Scientist: The target is a fungal-type protein kinase domain-containing protein from Sistotremastrum, possibly just one domain of it.

Target sequence: MAAPSFLRFVTQSDMNQLEPWLGKAHEGSESEVNSIWNAALYQYFVDSSPKQRLIEPEATPFNSRSKIDLALADMQYSSDFVKTPFLVLFEGKSKAGDDWKHAIRQLFDYAVEVTKVQTQKTVWLVGGKGAEVKFWRFVYTDQEQMKAIKWDISKPDSQNPTFEKQTGGPTYKLALNRLEIQKILTYIAGRIA

Starting minibinder: DIAKEAYLSIAWFIKFNDKISIEDLKDIRKLLKRIKKSGDEEIYKKAIEAIKKSPQVAKFLSQ

Colleague: Every structure and effect on binding here is computed rather than measured.

Scientist: What happens if the binder's first helix takes Ser9 to Met and Phe13 to Glu?

Colleague: The predicted effect is negative, so the starting design remains the running best. Ser9 hydrogen-bonds to the backbone of target Ala175, and Phe13 rests on target Lys173 and Leu176. The candidate has no reliable placement, and either replacement could be responsible.

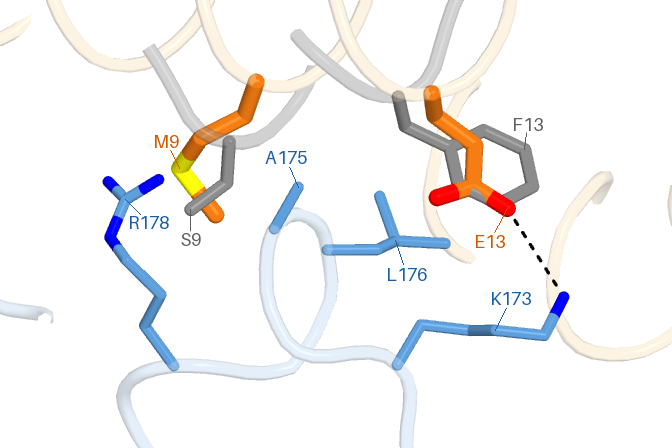
Ser9 to Met and Phe13 to Glu near target Lys173, Ala175 and Leu176, with old side chains gray, new ones orange and target residues blue. Here and below, any dashes link polar atoms that lie close in one sampled model; only those that persist from model to model count as bonds in the text.

Scientist: What about Ile2 to Asp, with Asp27 to Met in the second helix?

Colleague: This pair is expected to enhance affinity and becomes the running best. Asp27 hydrogen-bonds to target Asn177 but sits near the like-charged Glu180. Methionine gives up that bond and keeps the contact with target Leu176, plausibly relieving repulsion. Position 2 goes from grazing target Leu179 to no lasting contact. The binder also shifts, pairing its Asp18 with target Lys95, so neither replacement earns sole credit.

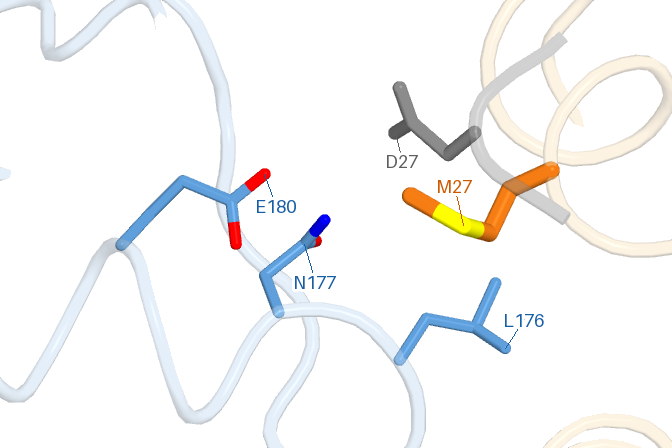
Asp27 to Met beside target Leu176, Asn177 and Glu180.

Scientist: And Asp24 to Lys, in the second helix?

Colleague: It is predicted to destabilize the complex severely. Asp24 lies against target Leu176 and forms a salt bridge with Lys173. The new binding geometry is uncertain, but reversing the charge probably turns attraction into repulsion.

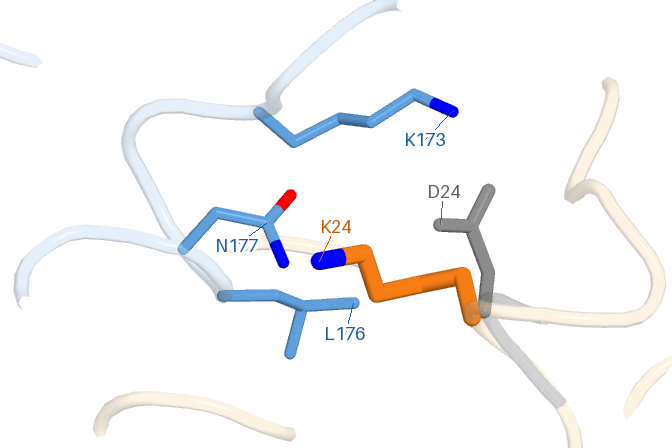
Asp24 to Lys, laid onto the earlier pose, near target Lys173 and Leu176.

Scientist: How does Ile28 to Phe fare, on that same helix?

Colleague: The predicted effect is strongly negative, with no dependable placement. Ile28 nestles against target Leu176. Phenylalanine is also hydrophobic, so its larger, flat ring may simply not fit.

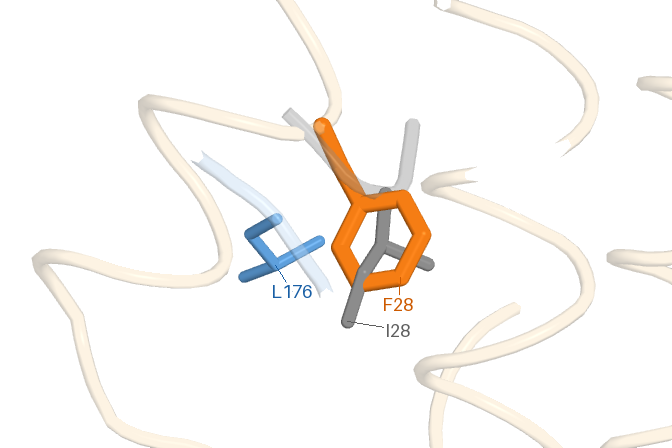
Ile28 to Phe next to target Leu176.

Scientist: Suppose we combine Glu5 to Arg, Phe13 to Tyr, Phe16 to Tyr and Asp24 to His.

Colleague: Expect a large drop in affinity. The acids that pair with target Arg178 and Lys173 both disappear. Hydroxyls are also added to two packing rings, including Phe16, which lies along target Glu19, Leu22, Gly23 and His26. Without a trustworthy pose, the causes stay entangled.

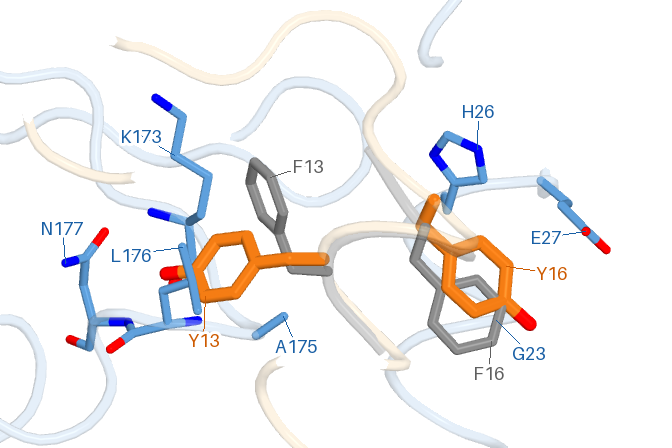
Phe16 to Tyr and Phe13 to Tyr, laid onto the earlier pose, near target Gly23, His26, Lys173 and Leu176.

Scientist: What of Ser9 to Ile and Phe16 to Thr, plus Asn17 to Glu and Ser21 to Tyr in the loop?

Colleague: Together they are predicted to destabilize the complex greatly, and its arrangement is unclear. Isoleucine cannot make the hydrogen bond Ser9 now has with target Arg178, and threonine offers far less hydrophobic surface than Phe16. The loop residues only brush the target beforehand, though that does not clear them.

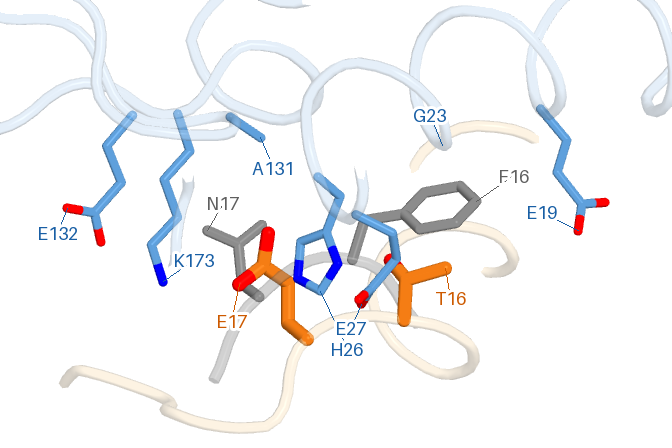
Phe16 to Thr and Asn17 to Glu near target Glu19, His26, Glu132 and Lys173.

Scientist: How about Lys15 to His in the first helix, with Asp24 to Gln?

Colleague: These are expected to reduce affinity. Binder Lys15 pairs with target Glu19, and Asp24 with target Lys173. No clear pose emerges, but largely neutral side chains would presumably forfeit both salt bridges.

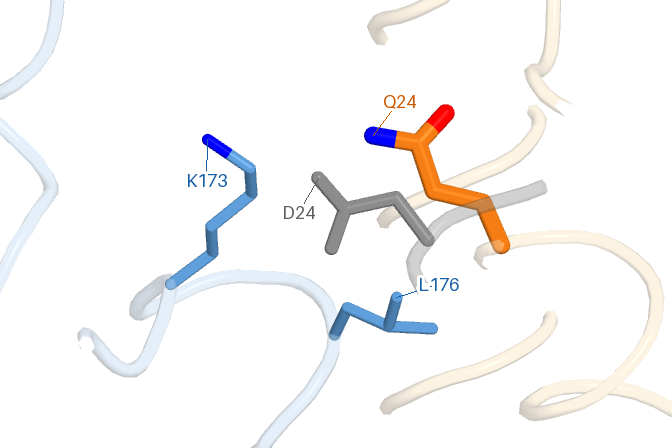
Asp24 to Gln beside target Lys173 and Leu176.

Scientist: What do Lys4 to Ile and Trp12 to Leu do, both in the first helix?

Colleague: Their predicted effect is negative. Trp12 covers target Met15, Leu18, Glu19 and Leu22. As the binder shifts, leucine trades Leu18 for target Phe9, the previously idle position 4 reaches target Val10, and binder Asp18 loses its salt bridge. With gains as well as losses, the contacts offer no clear explanation.

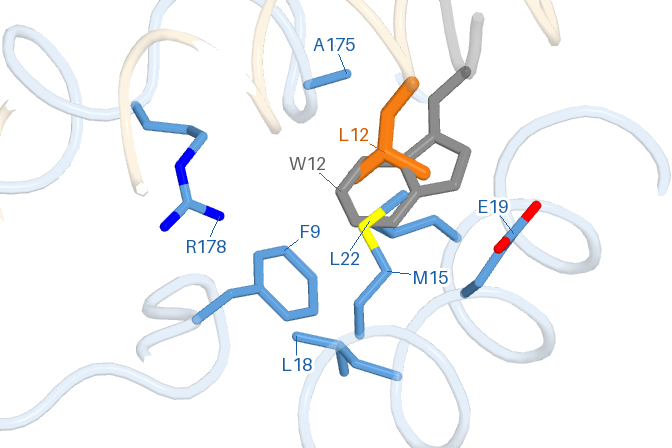
Trp12 to Leu among target Phe9, Met15, Leu18, Glu19 and Leu22.

Scientist: And Ser9 to Lys on its own?

Colleague: It is predicted to destabilize the complex. Serine's hydrogen bond to target Arg178 goes, and lysine only skims Ala175, Leu176 and Arg178. Considering the methionine and isoleucine candidates too, I infer that this spot suits a small polar residue.

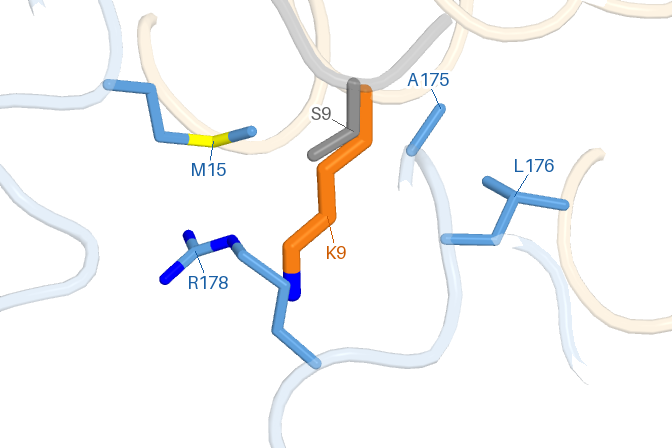
Ser9 to Lys near target Ala175, Leu176 and Arg178.

Scientist: What about Asp18 to Lys, in the loop?

Colleague: Predicted affinity is essentially unchanged, and the running best stays. The salt bridge to target Lys95 vanishes, and the binder moves, losing hydrogen bonds from Ser9 and Phe16. Meanwhile its Asp2 finds target Leu179 and Lys183, and its Glu5 bonds to target Ser5, perhaps compensating.

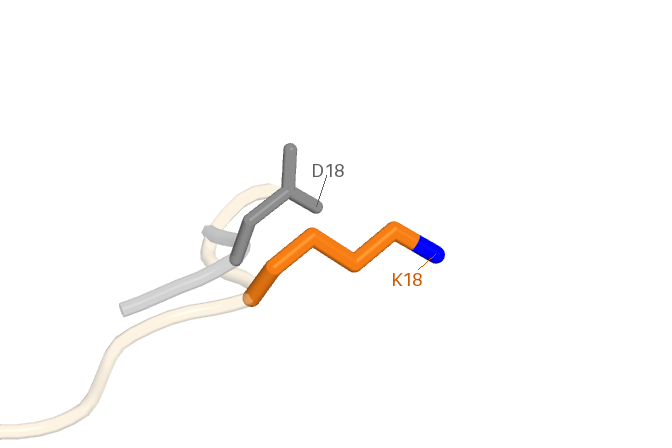
Asp18 to Lys, with the old binder laid onto the new pose and no target residue close enough to draw.

Scientist: Take Glu5 to Lys, Phe13 to Val, Phe16 to Tyr and Asp18 to Phe together.

Colleague: The predicted effect is heavily negative, with no credible placement. The acids facing target Arg178 and Lys95 are removed, and both packing rings change. Since Asp18 appears dispensable, I suspect the other replacements, though phenylalanine there could bring its own cost.

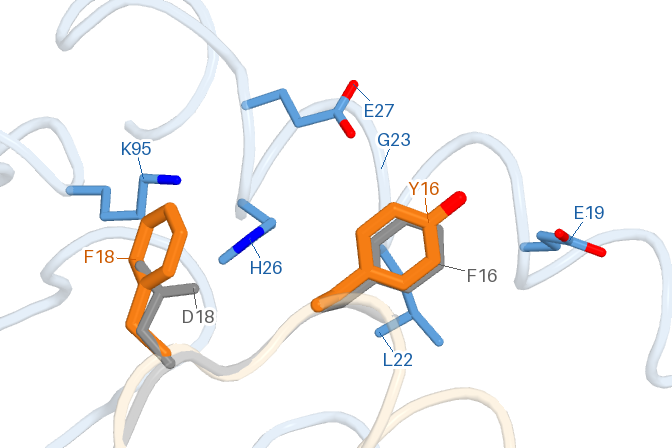
Phe16 to Tyr and Asp18 to Phe, laid onto the earlier pose, near target Leu22, His26 and Lys95.

Scientist: And Phe16 to Leu alone?

Colleague: This is expected to enhance affinity substantially, making it the running best. Leucine keeps target Glu19, Leu22 and Gly23 but lets go of His26. The binder shifts, gaining the Asp2 and Glu5 contacts seen with Asp18 to Lys while losing Ser9's hydrogen bond and Asp18's salt bridge. That similar exchange was neutral before, so leucine itself may fit this target helix better than a ring.

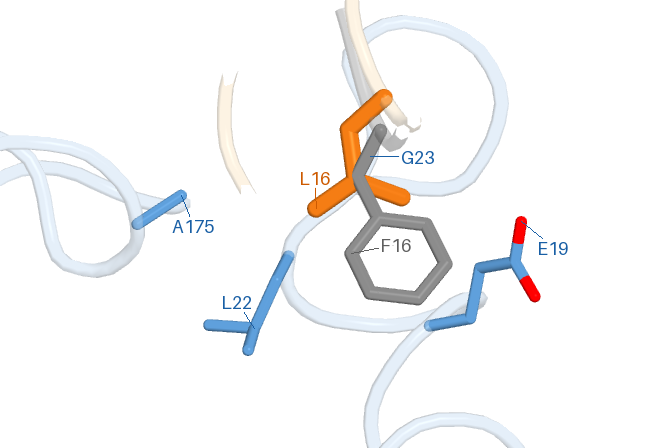
Phe16 to Leu, with the old binder laid onto the new pose, near target Glu19, Leu22 and Gly23.

Scientist: What comes of Glu5 to Gln, Phe13 to Tyr, Lys15 to Leu and Arg34 to Ala?

Colleague: Affinity is expected to fall sharply, and the pose is unresolved. Salt bridges to target Arg178 and Glu19 lose their binder charges, and the ring on target Leu176 gains a hydroxyl. Alanine also cannot reproduce Arg34's side-chain reach from the second helix to target Ile153 and Pro156. Any of these could matter.

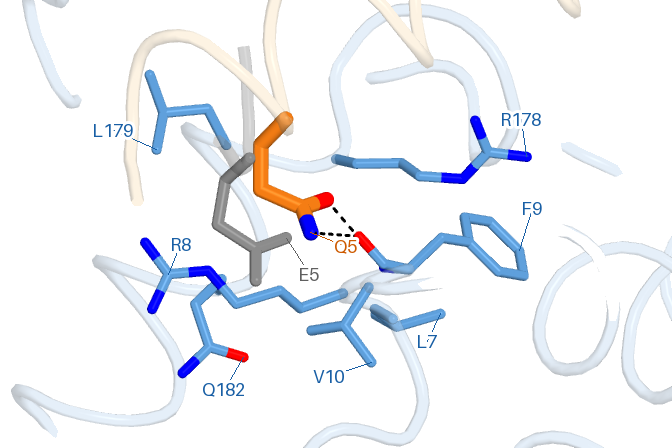
Glu5 to Gln near target Arg8, Arg178, Leu179 and Gln182.

Scientist: How about Lys4 to Ile with Phe13 to His?

Colleague: The pair is predicted to destabilize the complex. Position 4 stays disengaged, while histidine retains only Leu176 of Phe13's target partners, dropping Lys173 and Ala175. The smaller, more polar ring is the likelier cause, though it is not isolated.

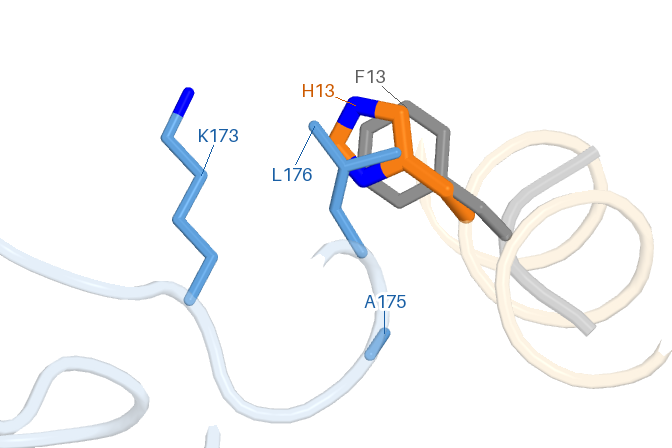
Phe13 to His beside target Lys173, Ala175 and Leu176.

Scientist: And Lys4 to Glu, Trp12 to Leu, Asp24 to Glu and Lys30 to Phe?

Colleague: The predicted effect is positive, and this becomes the running best. Two idle positions engage: Glu4 pairs with target Arg8, and Phe30, in the second helix, settles on target Ile153 and Ser154. Glu24 preserves the bridge to target Lys173, and Leu12 keeps target Met15, Leu18 and Leu22, trading Ala175 for Glu19. Binder Glu5 also gains target Arg8, while Asp2 loses its salt bridge. Leu12 appeared in a losing candidate too, so its own contribution is unclear.

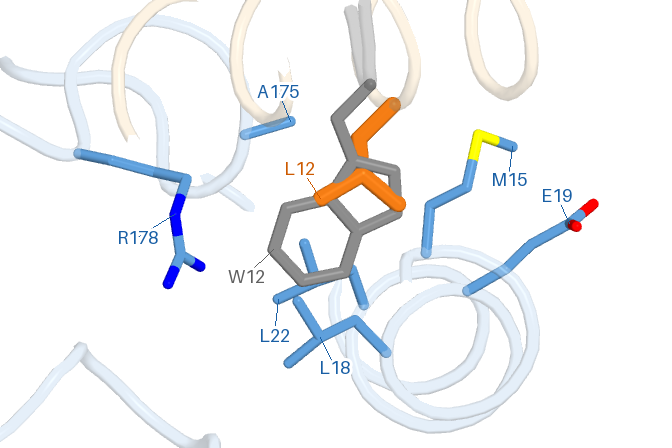
Trp12 to Leu among target Met15, Leu18, Glu19 and Leu22.

Scientist: Which design is best overall?

Colleague: That one, with a confidently modelled interface and much higher predicted affinity than the start. It carries Ile2 to Asp, Lys4 to Glu, Trp12 to Leu, Phe16 to Leu, Asp24 to Glu, Asp27 to Met and Lys30 to Phe.

Final sequence: DDAEEAYLSIALFIKLNDKISIEELKMIRFLLKRIKKSGDEEIYKKAIEAIKKSPQVAKFLSQ

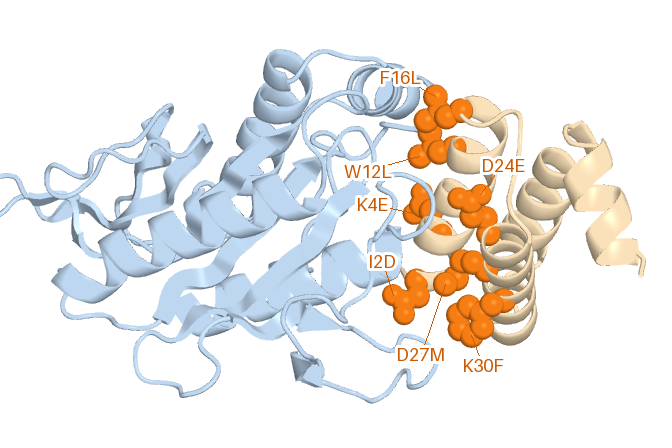
The final complex, with the target pale blue, the binder pale orange and side chains differing from the start as orange spheres.

Scientist: So what does this target want from a binder?

Colleague: The predictions favor hydrophobic cover for two patches. Binder Leu8, Leu12 and Leu16 meet the target helix bearing Met15 and Leu22, with leucine at 16 the best-supported gain. Binder Phe13 and Met27 meet target Leu176, and Phe30 adds contact near Ile153.

Around these, they favor complementary charges: binder acids at 4 and 5 for target Arg8 and Arg178, an acid at 24 for target Lys173, and Lys15 for target Glu19. A small serine at binder position 9 and Arg34 supply hydrogen bonds to the target backbone.

They argue against lysine at binder positions 9 or 24 and phenylalanine at 28. Replacing Glu5, Phe13 or Lys15 also looks risky, though that evidence comes only from combined replacements.